# Mutational analysis of a minibinder against a winged helix-turn-helix domain

The target, a winged helix-turn-helix domain-containing protein from Actinomycetes, is represented by this sequence: MYDDSSGRIVAGLRDWIAGAAPGARLPSSRELVTRYGASPVTVQKALRTLVAQGAVETRPGVGAFVRAVRVARPNDHGWQTAALGP

The starting design is a 79-residue minibinder: SLRVLLAFLRARRELPAFDIELHEDDGIPYFELRNKRTGNIIYAIFDPGQEPPIELIEPDGDRPFSLYEDFFRAVAPLQ

The predicted pose of the binder on its target:
């Protein structure tokens, strides 16, 4: 029964990112560990998900940051190819 | 696993500036490394299903790049 906190962290951070400036620093991993009662492993999974979705970029030794907004897509843009169909 | 335990023992020897604790969550081992002088904490997560299989997480993101490289040098042979 421990639920999938990774998904809850992703959702919470997406909401946070929606209100943040591009390039803003995300809450630290320790802060997320504390806030969600999650291990560093679960936080890592959540951050990897957000990076894969294009919402976040990480810089080793520096932190995690809101990725610069891309034209045409909302901040909750997922993994998508730009193959816009026919 | 035995490889992670050996890496843990080596990290404790090779990184004397840190207090290092070995933990596990969801079958994935990780180190908590506390800098003895500053109290800053870094996590090193060992997930063999990922590339790279070792990831460092620094809580506040103001960590010197040299620590990152020093850590990987200390544990890389035990991957």
């Amino acid at each position: 029964m421990y639920d999938d906190s990774s998904g809850r962290i992703v959702a919470g951070l997406r909401d946070w990112i929606a209100g943040a400036a591009p390039g803003a620093r995300l809450p630290s991993s320790r802060e997320l560990v504390t806030r969600y009662g999650a291990s560093p492993v679960t936080v890592q999974k959540a951050l990897r998900t957000l990076v894969a979705q294009g919402a976040v970029e990480t810089r080793p030794g520096v932190g995690a940051f809101v990725r610069a907004v891309r034209v045409a897509r909302p901040n909750d843009h997922g993994w998508q190819t730009a193959a816009l169909g026919p | 696993s035995l490889r992670v335990l050996l890496a843990f023992l080596r990290a404790r020897r090779e990184l004397p500036a840190f207090d290092i604790e070995l933990h596990e969550d969801d079958g994935i081992p990780y180190f908590e490394l506390r800098n003895k002088r500053t109290g800053n904490i870094i996590y090193a997560i060992f997930d063999p299903g990922q590339e790279p299989p070792i990831e460092l997480i620094e809580p506040d993101g103001d960590r010197p790049f040299s620590l990152y490289e020093d850590f990987f040098r200390a544990v890389a042979p035990l991957q």

The site spans the target's helical residues S29, R30, V33, P40, V41, T42, Q44, K45, L47 and R48, strand residue V62, and loop residues D3, R25, S28, S39, P60 and G61. The binder meets it with a series of strands and their connecting loops. Nothing here is measured: all structures are computed, and every verdict on binding rests on a predicted score for the interface.

All mutations are in the binder. Each variant is built from, and compared with, the current lead, initially the starting design.

## 1. D60Y

Binder loop residue D60 only grazes target R25 and S28. With tyrosine there, the score is essentially unchanged, and the starting design stays. Y60 packs against target R25, P27, S28, V62 and G63 and hydrogen-bonds to the P27 backbone, so extra contact alone is apparently insufficient.

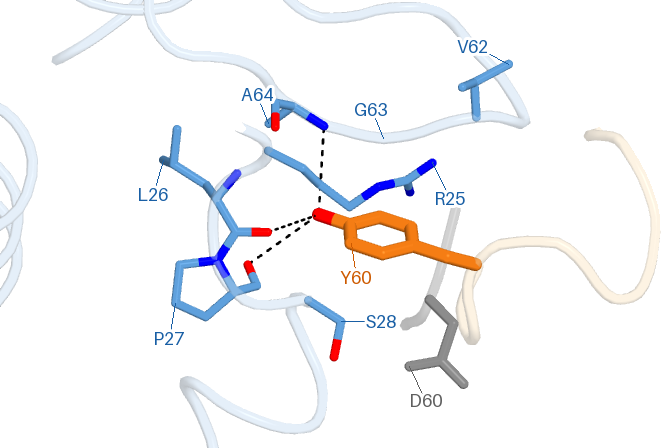
D60Y with target R25, P27, S28, V62 and G63; the old side chain is gray, the new one orange and the target blue. In every panel, a dashed line is a polar contact in that particular model; only those that persist from model to model count as bonds in the text.

## 2. D60Q

Glutamine replaces the same aspartate beside target R25 and S28. This variant ties with the current lead and is set aside. Q60 hydrogen-bonds to target R25 and the L26 backbone, while binder I57 gains contact with target S29. Position 60 seems to accept quite different side chains.

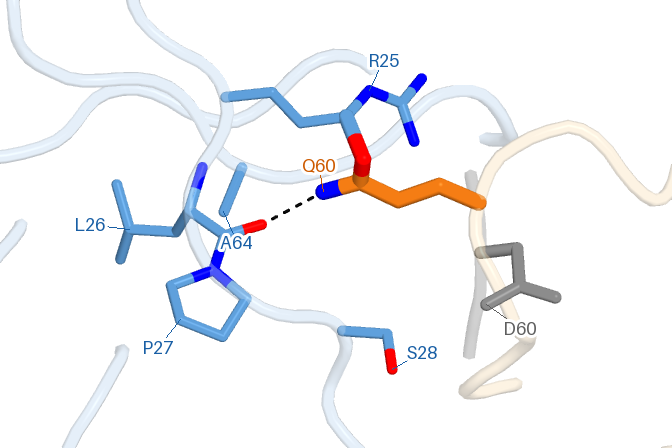
D60Q with target R25, L26, P27 and S28.

## 3. D26N, Y43R and P59G

In the binder, loop residue D26 forms a salt bridge with target K45, Y43 on strand 3 rests on target P40, and loop residue P59 lies against target R30. The triple variant is inferior by the score and is dropped. It cannot be placed reliably on the target. Losing a charge pair, an aromatic ring or loop rigidity could each contribute.

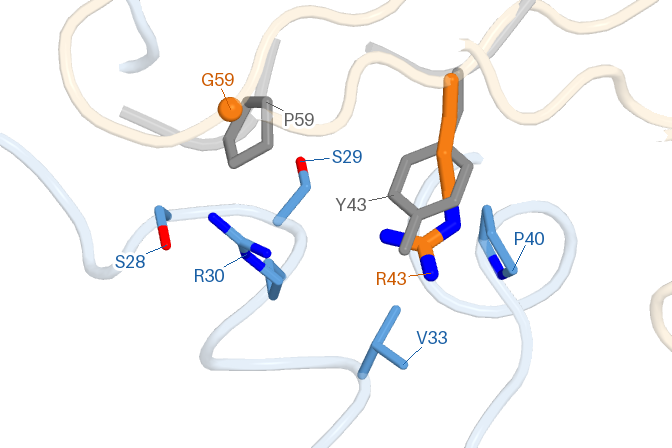
Y43R and P59G, overlaid on the earlier pose, with target R30, V33 and P40.

## 4. D26E

This mutation lengthens the acidic side chain paired with target K45. The score hardly moves, and D26 is retained. E26 preserves the salt bridge but sits near target D3, a like charge that may offset any benefit of longer reach.

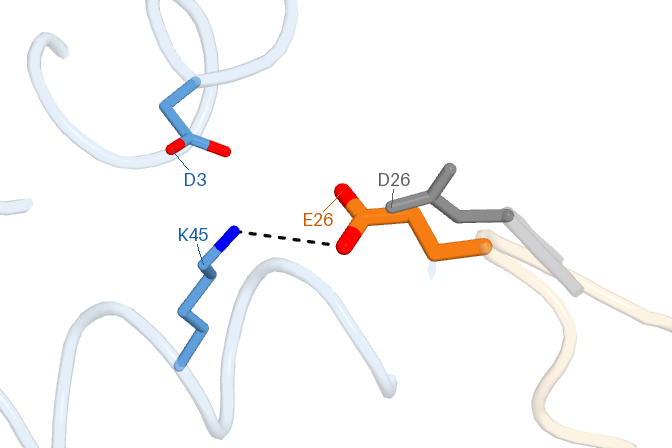
D26E with target D3 and K45.

## 5. D26I, I45A and E55M

Besides D26, the partner of target K45, two strand residues change. Binder I45 covers target P40, V41 and Q44, while E55 hydrogen-bonds to target Q44 and pairs with R48. By the score, the result is inferior and is discarded. No dependable pose emerges, perhaps because two salt bridges and much nonpolar packing are removed together.

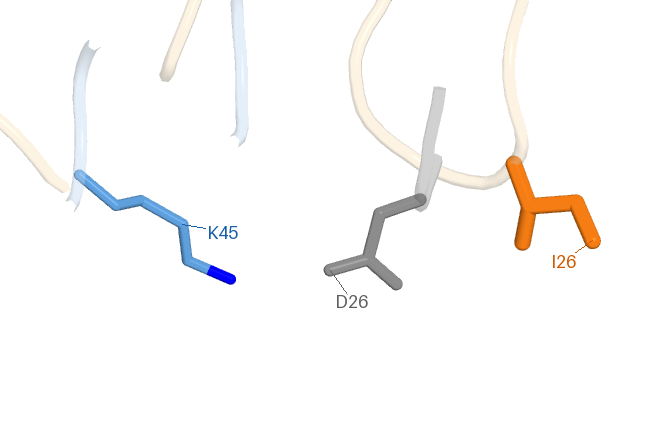
D26I, overlaid on the earlier pose, with target K45.

## 6. Y30V

Binder Y30, on strand 2, lies against target P40 and V41. Substituting valine gives an inferior score, so tyrosine stays. The model no longer settles on a trustworthy binding mode. Since this mutation stands alone, it suggests that a small hydrophobic side chain cannot cover this patch as the ring does.

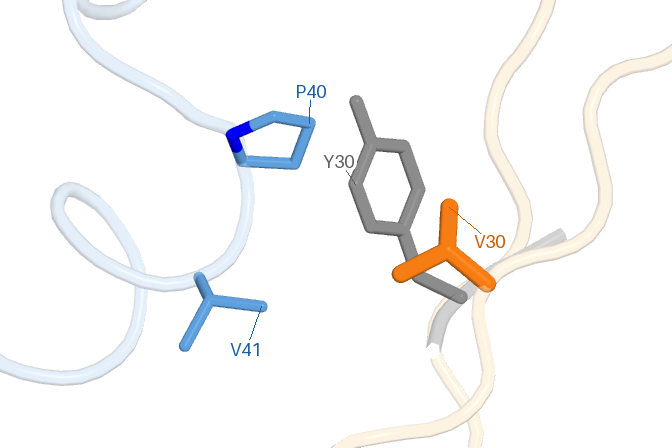
Y30V with target P40 and V41.

## 7. P59E, D60E and R63K

Binder P59 touches target R30, D60 brushes target R25 and S28, and R63 on strand 5 makes a backbone hydrogen bond with target G61. The variant is superior by the score and becomes the current lead. E59 forms a salt bridge with target R30, and E60 another with target R25, while K63 has no persistent contact. Charge complementarity is a plausible explanation, although no single mutation can be credited.

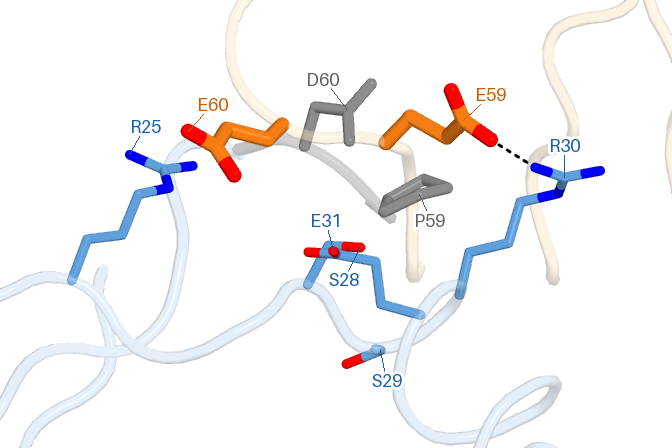
D60E and P59E with target R25, S28 and R30.

## 8. E55M

In the current lead, binder E55 on strand 4 packs against and hydrogen-bonds to target Q44. Methionine scores about the same and is not adopted. M55 makes no lasting contact, binder Y30 leaves target S39, and the bridge from binder E60 to target R25 disappears. These interactions appear dispensable here.

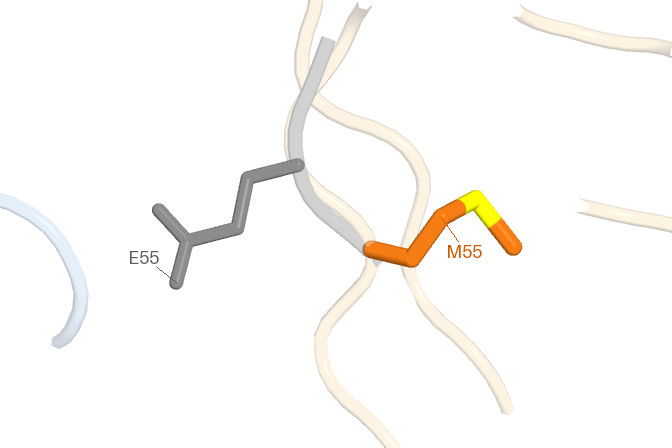
E55M, with no target residue near enough to draw.

## 9. I45Q and E59W

Binder I45 sits on target P40, V41 and Q44, and E59 is paired with target R30. The score rates this double mutation far inferior, and it is rejected. Its pose is too uncertain to interpret. A polar amide over the nonpolar patch may be costly, as may a bulky ring beside the arginine.

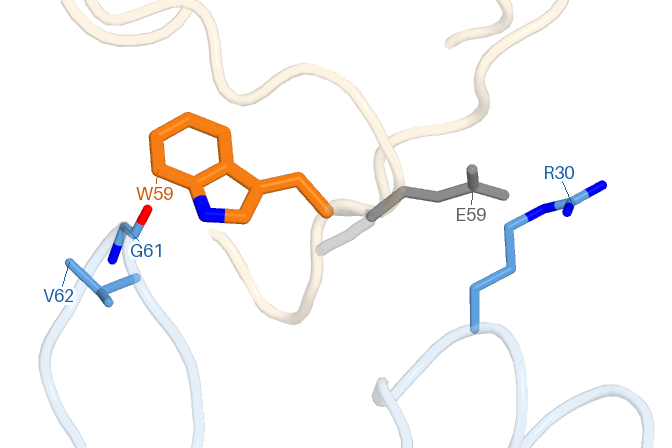
E59W, overlaid on the earlier pose, with target R30, G61 and V62.

## 10. Y30R, I41K and E60M

Binder Y30 covers target S39, P40 and V41, I41 on strand 3 contacts target R30, and E60 pairs with target R25. This combination is also far inferior by the score, leaving the current lead in place. No credible complex is predicted. Likely liabilities include losing the ring at position 30 and placing lysine beside the target's positive R30, but the effects cannot be separated.

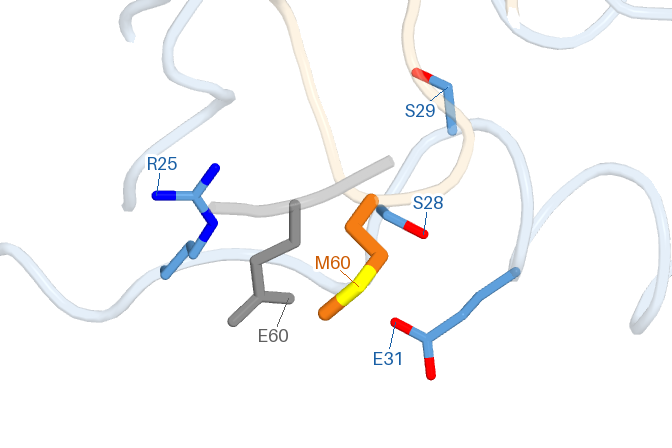
E60M, overlaid on the earlier pose, with target R25, S28, S29 and E31.

## 11. I45V

Valine removes one carbon from the strand 3 residue touching target P40, V41 and Q44. The score is comparable, so isoleucine is kept. The pose shifts: V45 contacts only target P40 and Q44, and binder E60 stops packing on target R25. A smaller branched hydrophobe seems to be tolerated.

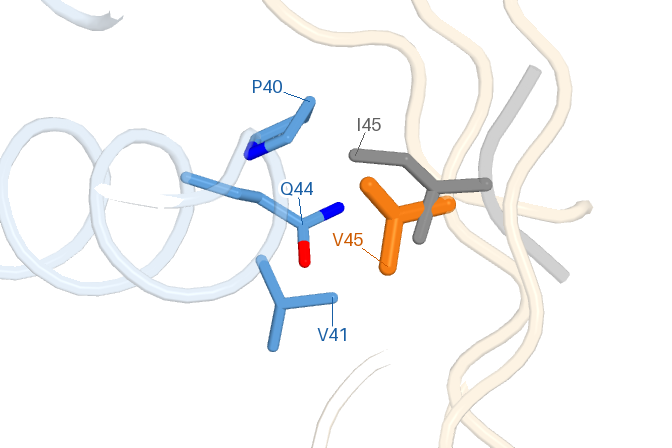
I45V with target P40, V41 and Q44.

## 12. L67R

Binder L67 lies in a loop and has no stable contact with the target. Arginine proves superior by the score and is carried forward. R67 makes no stable contact either, but binder Y43 now reaches target R30, and binder I57 reaches target R30 and P40. The effect is presumably indirect; the contacts do not show how it arises.

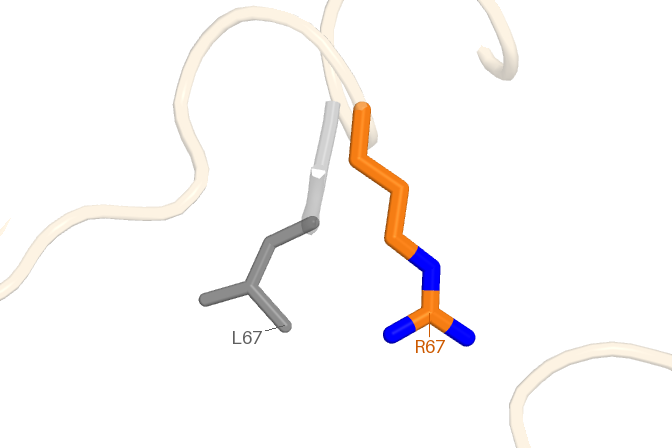
L67R, with no target residue near enough to draw.

## 13. I41M, E55Q and E59D

Binder I41 packs against target R30 and makes a backbone hydrogen bond to it. E55 engages target Q44 and R48, while E59 packs against and pairs with target R30. An inferior score rules this variant out. M41 keeps its packing without the hydrogen bond, Q55 only skims its partners, and D59 retains just the salt bridge. The looser fit around target R30 may matter most, since E55 was replaceable in variant 8.

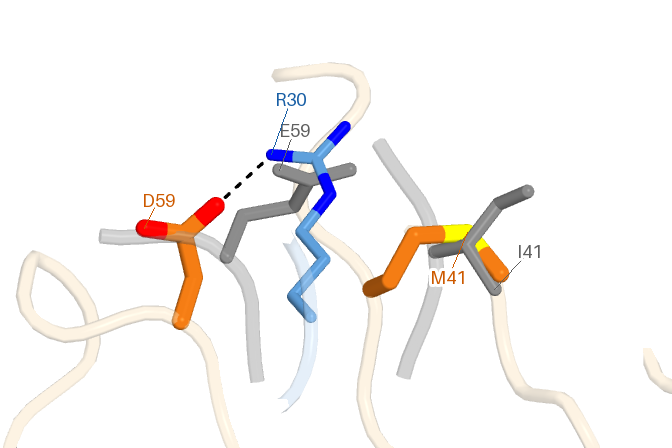
E59D and I41M with target R30.

## 14. I45V

This mutation recurs in a background containing R67, where binder I45 rests on target P40 and V41. Here it is far superior by the score, and the variant becomes the current lead. V45 touches only target P40, and binder D62 gains a hydrogen bond to target S29. Binder E55 loses its hydrogen bond to target Q44, and E59 disengages from target R30.

The smaller side chain may let the binder seat differently, though the contacts do not explain so large a gain. Only L67R distinguishes this variant from variant 11, so the predicted value of valine depends on its background.

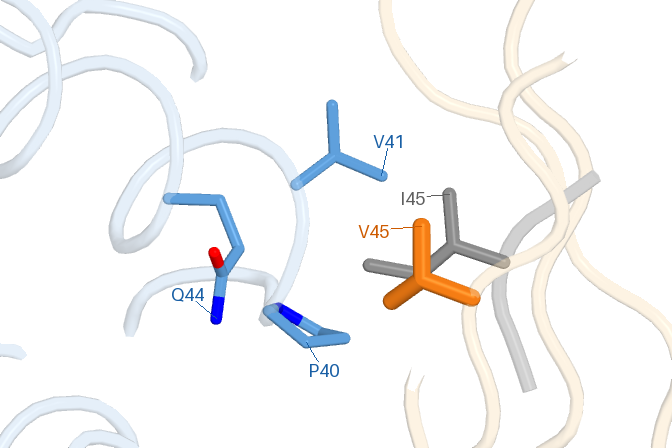
I45V with target P40, V41 and Q44.

## 15. I28V and E58D

Binder I28 on strand 2 contacts target V41, and E58 on strand 4 is barely within reach of target R30. Shortening both leaves the score about level, and neither mutation is retained. V28 and D58 keep the same contacts, which probably explains the lack of change.

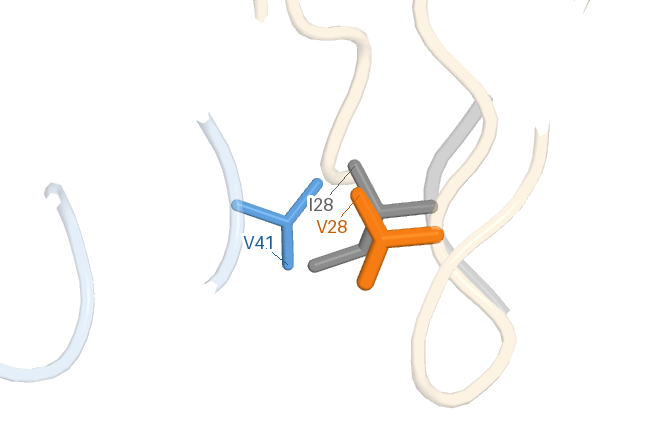
I28V with target V41.

## 16. E55M and E60Y

At this stage, binder E55 and E60 only graze target Q44 and R25, respectively. The pair of mutations is superior by the score, and both enter the current lead. M55 remains marginal, while Y60 makes a backbone hydrogen bond to target R25. That bond, or the removal of two underused charges, may help. Methionine and tyrosine each made little difference alone in earlier backgrounds, so the credit remains unassigned.

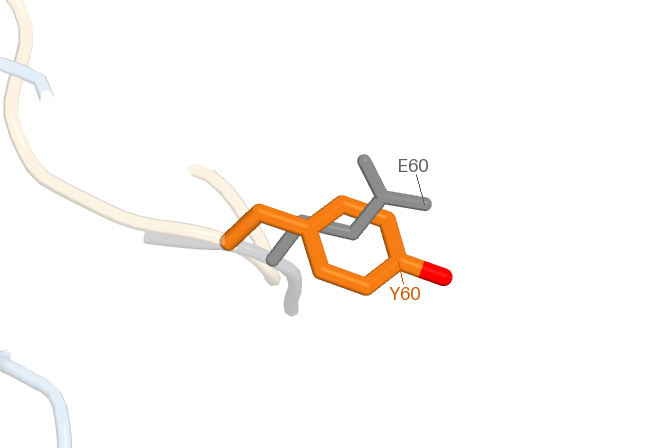
E60Y, with no target residue near enough to draw.

## 17. Y43F

Binder Y43 packs against target R30, V33 and P40. Removing its hydroxyl yields an equivalent score, and the current lead stands. F43 keeps target V33 and P40 but loses R30. Elsewhere, binder N40 hydrogen-bonds to target R30 and binder D47 pairs with target R48. The ring seems to matter more than its hydroxyl.

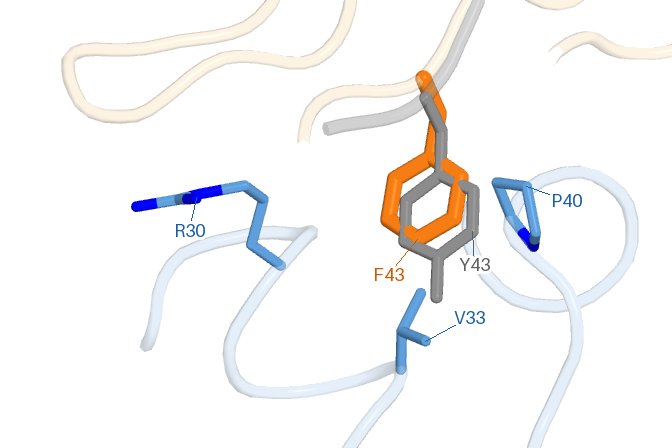
Y43F with target R30, V33 and P40.

## The final design and what the target favors

Variant 16 is the best overall, far superior to the starting design by the score and with a confidently predicted interface. It carries I45V, E55M, P59E, D60Y, R63K and L67R: SLRVLLAFLRARRELPAFDIELHEDDGIPYFELRNKRTGNIIYAVFDPGQEPPIMLIEEYGDKPFSRYEDFFRAVAPLQ

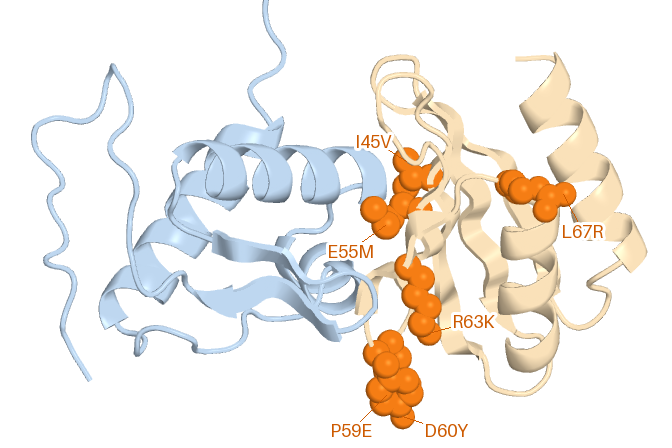
The final complex, with the target pale blue, the binder pale orange and side chains that differ from the start as orange spheres.

The predictions favor a nonpolar core over target P40 and V41. Binder position 30 appears to need a large ring such as tyrosine, and position 43 accepts tyrosine or phenylalanine. Positions 28 and 45 suit branched hydrophobes, with valine preferred at 45 once R67 is present. Binder I41 and I57 extend the packing to target R30.

Polar contacts surround this core. An acid at binder position 26 pairs with target K45, binder D25 hydrogen-bonds to target S39 and T42, and binder D62 bonds to target S29, Q44 and the G61 backbone; the latter two positions are untested. Position 60 is permissive, and the salt bridges from positions 55, 59 and 60 are absent from the final model.

The clearest change to avoid is shrinking binder Y30 to valine. On evidence from combined mutations only, the predictions also disfavor positive charge at binder positions 30, 41 and 43, alanine or glutamine at 45, glycine or tryptophan at 59, and loss of the acid at 26.